Minibinder variants against methylthioribulose-1-phosphate dehydratase

The target is methylthioribulose-1-phosphate dehydratase from Gammaproteobacteria.

Target sequence: MLHVHTVNATVLSRIVKTPELYISGFEMQKSLSGQTTHLDTVCVPVFDNDQDIDALASRIAHYAQEHSLNYGFLLRGHGLTCWGRSVEEARRHLEGLEFLFECEMRLRQLERL

Starting binder sequence: RFDDIQVTEAEGDPDDSPRPHLMLAILDVRSVDVDDGTNPILHLRDGRERVLPMEAERTADGDVLLRHRGREFLVTRRSDNHFRVRRVR

Co-folded model of the target and the binder:
């Protein structure tokens, strides 16, 4: 698992008010395992940050039992945690998600103007 | 800022309860230590300390053995931003 505090991940984690962030329409999403076209949907769950780390870890683990947690998750106001079957796959997922987050941020910024 | 990547490697079967892996992965941990008591102390990168509510001991090799919910996990520090967590029992 890779944990990072990037600006894009941190800001998106506060903008998204729903329990999940969905991204689609970007060719680069094909860099993620299981994504085959730009029409597929990338799902990143967003959890509230919690100082009770045992409780937070339990909620994330429970979510993963009931849903596909394919790439990682966001903690609101904190950052991104992502994974893969190897460090190399986890780095690919990190790079892919960070690119998509920047695209999504810029798209949302332009749509408000 | 995107300079520091914290890496937490899990070794063994991923279908087990990964709570020590998740706790280390979601905290910004610089180092793991064991106090005079039996609890792990997480030294966070912002200088704060967190005590986890579980048993821990330091091994002869300098690693940290965690006991969580009837399971044992060996925490090895590979570098400042890189930990390996292996279920050993």
């Amino acid at each position: 698992m890779l944990h990072v505090h990037t600006v894009n991940a941190t800001v998106l984690s506060r903008i998204v008010k729903t329990p999940e962030l969905y991204i689609s329409g970007f060719e680069m999403q094909k860099s993620l395992s299981g994504q085959t076209t730009h029409l597929d949907t990338v799902c990143v769950p967003v959890f509230d940050n919690d100082q009770d780390i045992d409780a937070l870890a339990s909620r994330i683990a429970h979510y993963a039992q009931e849903h596909s947690l394919n790439y990682g998750f966001l903690l609101r106001g904190h950052g991104l945690t992502c994974w893969g079957r190897s460090v190399e796959e986890a780095r690919r997922h990190l790079e892919g998600l960070e690119f998509l987050f920047e695209c999504e941020m810029r798209l949302r910024q332009l749509e408000r103007l | 800022r995107f300079d520091d990547i914290q890496v937490t490697e899990a070794e063994g079967d991923p279908d087990d309860s990964p709570r020590p892996h998740l706790m280390l992965a979601i905290l910004d941990v610089r180092s793991v230590d064991v106090d005079d008591g039996t609890n792990p102390i997480l030294h966070l990168r912002d200088g704060r300390e967190r005590v986890l509510p579980m048993e821990a001991e330091r091994t002869a090799d300098g690693d940290v053995l965690l006991r969580h919910r009837g399971r044992e996990f060996l925490v090895t520090r590979r570098s400042d931003n890189h930990f390996r967590v292996r279920r050993v029992r």

Every structure and binding effect described here is predicted by computation, not measured.

The first variant changes P to L at position 18 and M to Y at position 23, and predicted binding is stronger than for the starting binder. Both sit in the binder's first helix. P18 only grazes target A61, whereas L18 packs against target I60. Y23 keeps methionine's contacts with target I53 and D54 and adds a hydrogen bond to D54. Either mutation could explain the gain, and both enter the baseline, the best design so far.

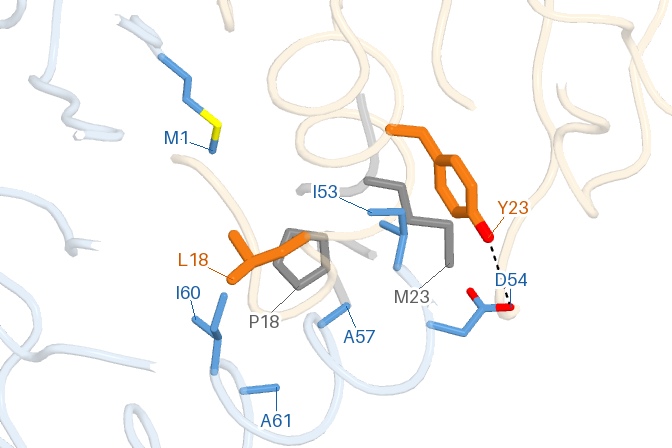
P to L at position 18 and M to Y at position 23 near target I53, D54, I60 and A61, with old side chains gray, new ones orange and target residues blue. Here and below, any dashes link polar atoms that lie close in one sampled model; the text goes by what most predictions agree on, which may be fewer bonds.

Our calculations indicate that Y to V at position 23 disfavors complex formation. The variant has no reliable placement on the target. Valine is probably too short to replace tyrosine against target I53 and D54, and its side chain cannot hydrogen bond. Y23 stays.

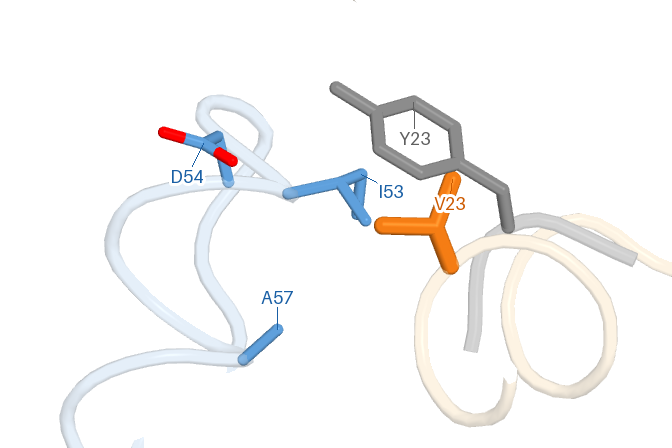
Y to V at position 23, with target I53, D54 and A57.

Taken on its own, D to R at position 15 appears to favor predicted binding greatly. Neither residue makes a steady target contact from this loop, though binder L22 regains a contact with target M1. The charge reversal may matter, but the contacts do not explain so large a gain. R15 joins the baseline.

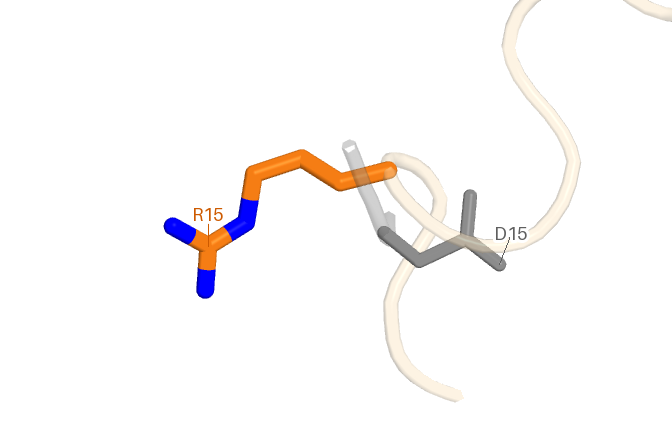
D to R at position 15, with no target residue near enough to draw.

R to I at position 19 with Y to K at position 23 gives much weaker predicted binding than the baseline. Binder R19 forms a salt bridge with target D54 and a hydrogen bond with S58, while I19 only lies against target A57 and A61. K23 makes its own salt bridge to D54, which apparently cannot make up for what the pair removes. Neither is kept.

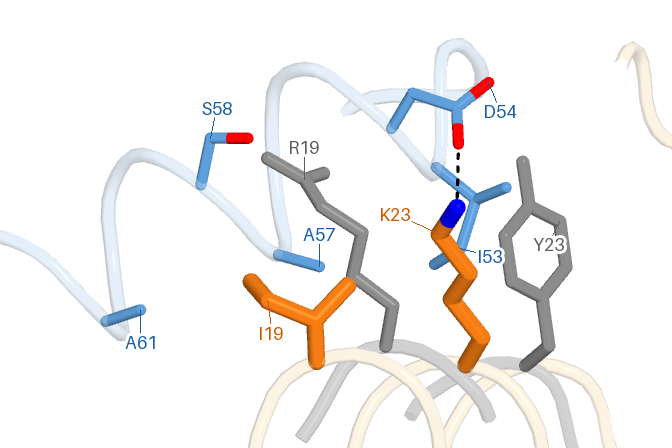
R to I at position 19 and Y to K at position 23, with target I53, D54, A57, S58 and A61.

Calculations indicate that Y to N at position 23 with L to F at position 27 strongly disfavors the complex. N23 still touches target I53 but loses D54, and F27 meets I53 as leucine does. Asparagine's shorter reach is a plausible cause, though the bulkier F27 may contribute. The baseline is unchanged.

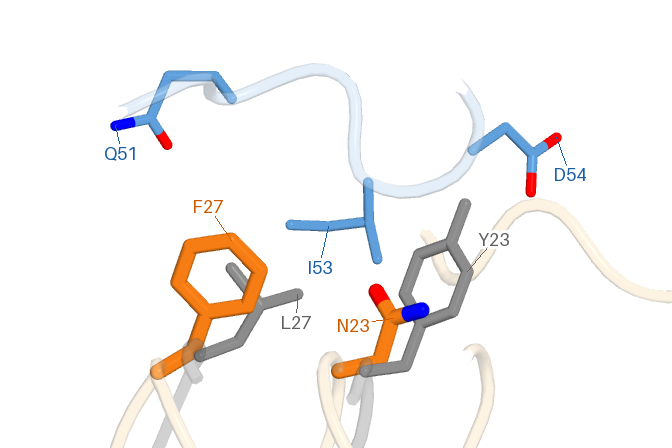
Y to N at position 23 and L to F at position 27, with target Q51, I53 and D54.

Taken together, T to K at position 8 and L to I at position 18 appear to disfavor predicted binding heavily, and no dependable complex emerges. In the baseline, T8 in the first strand pairs backbone to backbone with target M1, and L18 rests on target A61. Lysine may support the strand less well, or isoleucine, branched near the backbone, may fit the helix poorly. Both are dropped.

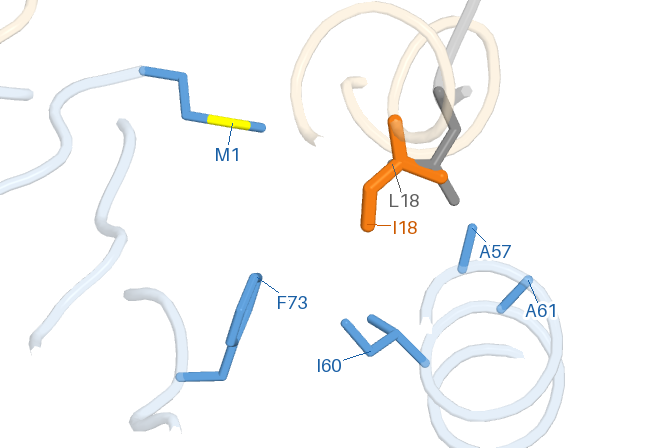
L to I at position 18, with target M1, A57, I60, A61 and F73.

With R to F at position 19 and L to K at position 27, modelled binding is far weaker than the baseline's, and the binder's placement is uncertain. Phenylalanine cannot reproduce arginine's polar bonds to target D54 and S58, and lysine brings a charge to where leucine covers the hydrophobic target I53. Either could be responsible, and neither is retained.

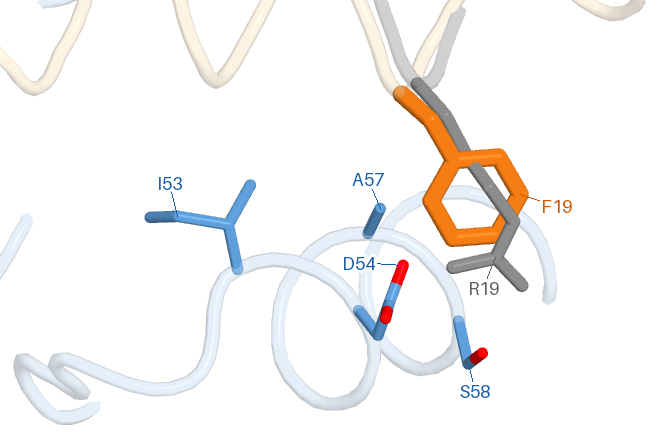
R to F at position 19, with target I53, D54, A57 and S58.

Our calculations indicate that F to Y at position 2 with I to Y at position 26 greatly disfavors association. Binder Y2 keeps phenylalanine's contacts with target T6, L94, E95 and E98. Y26 keeps target L75 but trades F73 for H78, and binder L22 loses target M1, I60 and F73. This suggests that the larger ring disturbs the helix's packing, although Y2 may share the blame. The baseline stands.

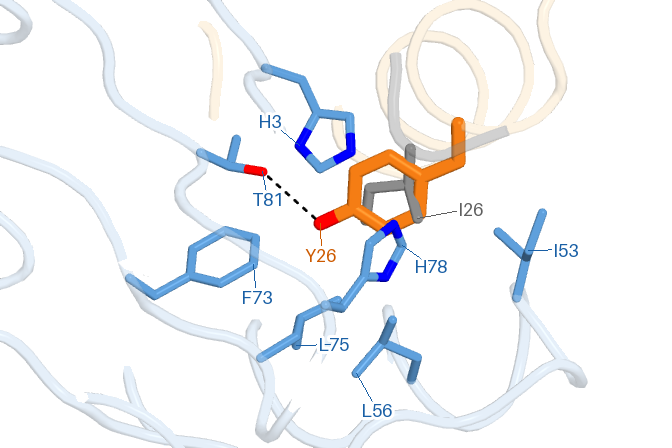
I to Y at position 26, with target residues including F73, L75 and H78.

As a pair, T to M at position 8 and R to Y at position 19 appear to disfavor computed binding. Binder M8 keeps the backbone bond to target M1 and adds packing there. Y19 still hydrogen bonds to target S58 but cannot form the salt bridge with D54, and binder I5 loses target L94. The missing charge may outweigh the added packing. Neither mutation is carried forward.

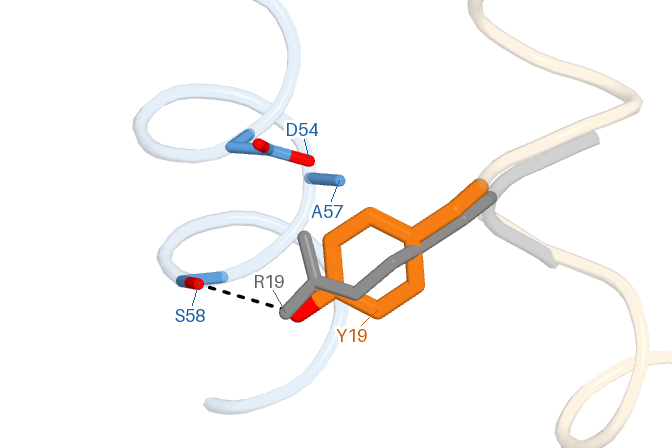
R to Y at position 19, with target D54, A57 and S58.

Y to V at position 23, now on the baseline containing R15, gives much weaker predicted binding. V23 touches target I53 but loses both the packing and the hydrogen bond with D54, and binder R19 comes off target A57. This supports the idea that the position needs reach, and tyrosine remains.

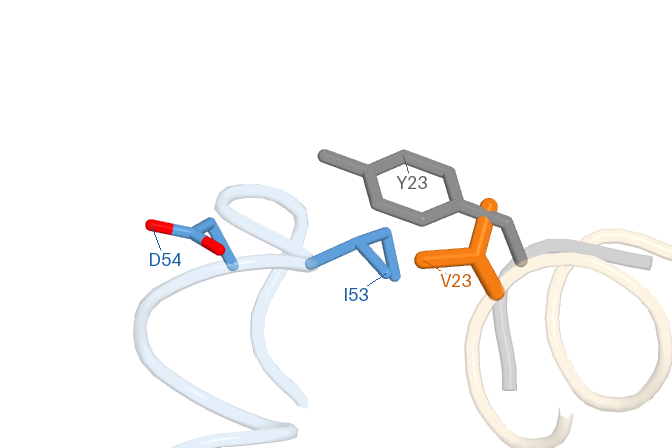
Y to V at position 23, with target I53 and D54.

Calculations indicate that Q to L at position 6 with A to Q at position 25 favors complex formation. From the helix, A25 only brushes target M1 and H3, whereas Q25 packs along M1, L2 and H3 and hydrogen bonds to the backbone of M1 and H3. In the loop, binder L6 loses the backbone bond that Q6 makes with target H3. Binder F2 also gains contacts with target V4 and R91. Glutamine's amide suits exposed backbone and is the likelier source of the gain, but it is not tested alone. Both mutations join the baseline.

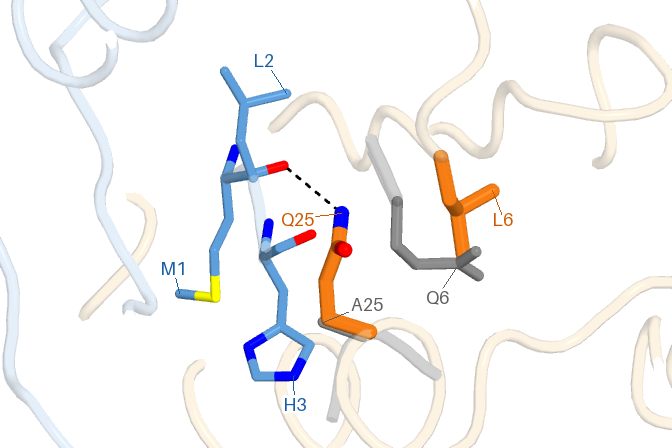
Q to L at position 6 and A to Q at position 25, with target M1, L2 and H3.

On its own, D to L at position 13 appears to disfavor predicted binding sharply. This loop residue goes from skimming target R85 to packing against W83. Meanwhile, binder P14 loses W83 and binder F2 loses target V4 and R91, so the new hydrophobic contact may displace more useful ones. D13 stays.

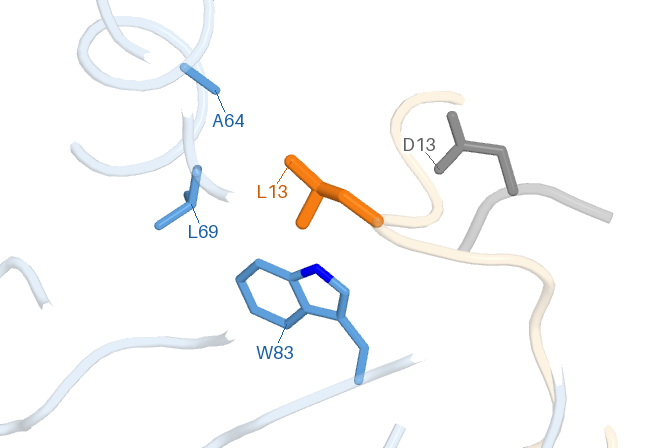
D to L at position 13 near target A64, L69 and W83, with the old binder laid onto the new pose.

Against the baseline, Y to M at position 23 is predicted to bind much more weakly. Y23 here packs against target I53 and hydrogen bonds to the D54 backbone, while M23 scarcely reaches I53. This reversion isolates tyrosine's value in the current baseline, probably a mix of ring packing and hydrogen bonding. Y23 is kept.

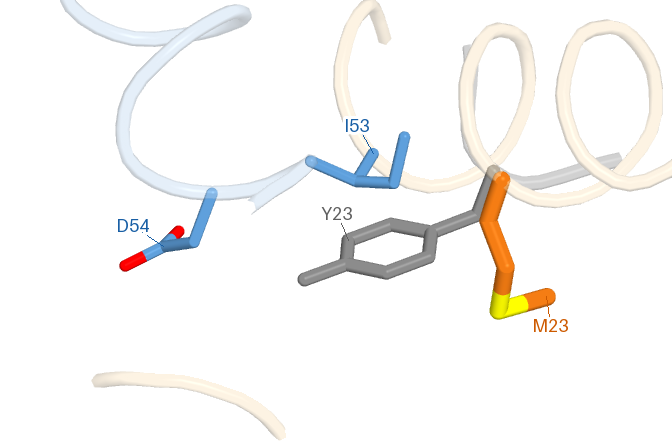
Y to M at position 23, with target I53 and D54.

Our calculations indicate that V to D at position 7 with Q to W at position 25 strongly disfavors the complex, leaving no trustworthy structure. Aspartate puts a charge where valine meets the hydrophobic target L2 and V87. Tryptophan is bulky and lacks the amide with which Q25 bonds to the target backbone. Either could do the damage, and both are discarded.

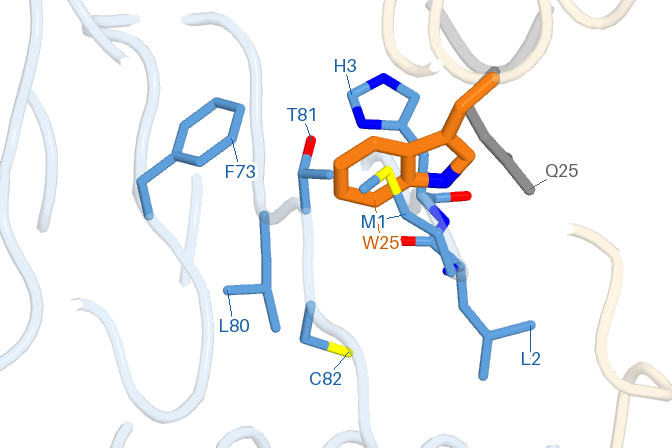
Q to W at position 25, laid onto the earlier design's pose, with target residues including M1, L2 and H3.

Together, T to Y at position 8 and L to I at position 18 appear highly unfavorable to predicted binding, with no convincing docked arrangement. Baseline T8 now bonds to the target M1 backbone through its side chain too, a geometry tyrosine is unlikely to match, and L18 contacts target I60 and A61. Both I18 variants also replace T8, so the effects cannot be separated. The baseline holds.

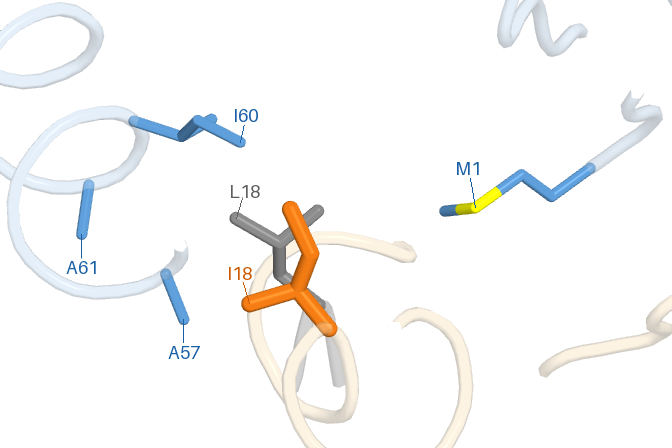
L to I at position 18, with target M1, A57, I60 and A61.

L to V at position 6 with R to P at position 69 gives weaker predicted binding than the baseline. Both are loop positions. V6, like L6, hardly meets target M1 and L2, and P69 loses arginine's faint contact with target D54 and S58. Binder T8 loses its side-chain bond to M1, while Y23 gains a bond to D54. These small shifts give no clear explanation, and the pair is dropped.

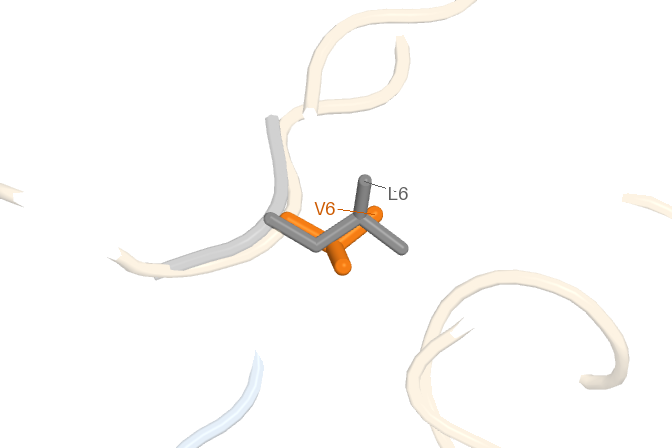
L to V at position 6, with no target residue near enough to draw.

Calculations indicate that E to I at position 9 greatly disfavors complex formation, and the binder cannot be placed reliably. E9 packs against target V87 from the first strand. Isoleucine would seem to suit that neighbor, so the contact does not explain the loss. E9 stays.

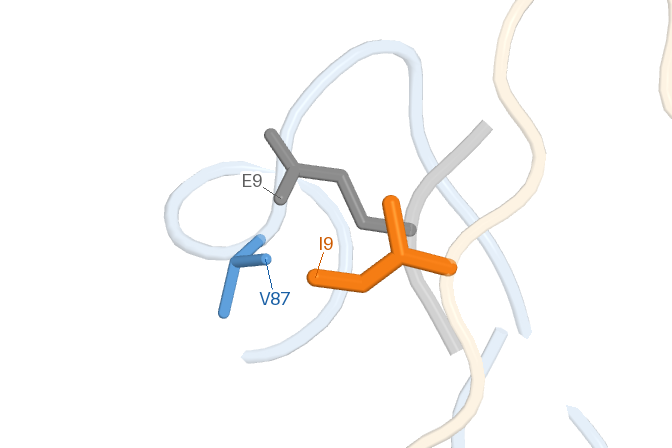
E to I at position 9, with target V87.

In combination, E to W at position 9 and Q to W at position 25 appear to disfavor modelled binding severely, again without a dependable structure. The large rings may fit poorly beside target V87 and along target M1 to H3, but neither is tested alone. Neither is kept.

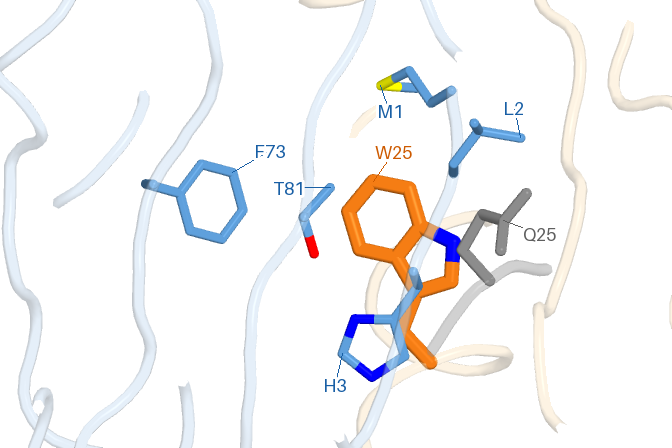
Q to W at position 25, with target M1, L2, H3, F73 and T81.

The best design overall carries L6, R15, L18, Y23 and Q25. It is predicted to bind far better than the starting binder, with a confidently modelled interface.

Final binder sequence: RFDDILVTEAEGDPRDSLRPHLYLQILDVRSVDVDDGTNPILHLRDGRERVLPMEAERTADGDVLLRHRGREFLVTRRSDNHFRVRRVR

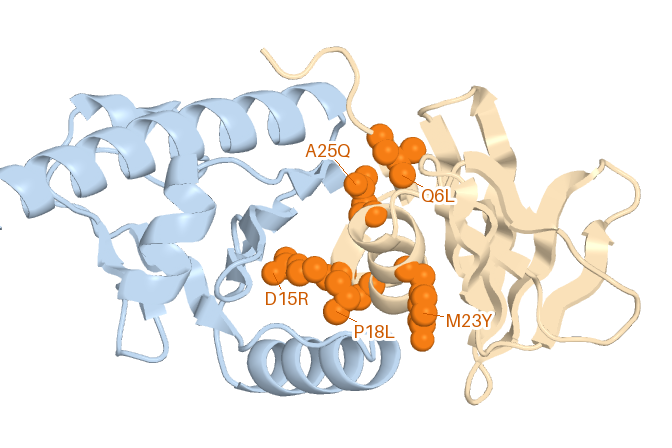
The final complex, with the target pale blue, the binder pale orange and side chains that differ from the start as orange spheres.

The predictions favor a binder helix that combines hydrophobic packing with long polar side chains. These are arginine at 19 for target D54 and S58, tyrosine at 23 for target I53 and D54, and glutamine at 25 for the backbone of target M1 and H3. Around them, binder L18, L22, I26 and L27 cover target I53, A57, I60, A61 and F73. Outside the helix, binder F2 lies against target L94 and its neighbors, V7 meets target L2 and V87, and T8 bonds to target M1. Arginine is favored over aspartate at 15, and in the final model it reaches target L69 and W83.

The predictions argue most directly against valine or methionine at binder position 23, isoleucine at 9 and leucine at 13. Paired mutations suggest, less firmly, avoiding loss of the charge at 19, large rings at 25 or 26, charges at 7 or 27, and replacement of T8 or L18.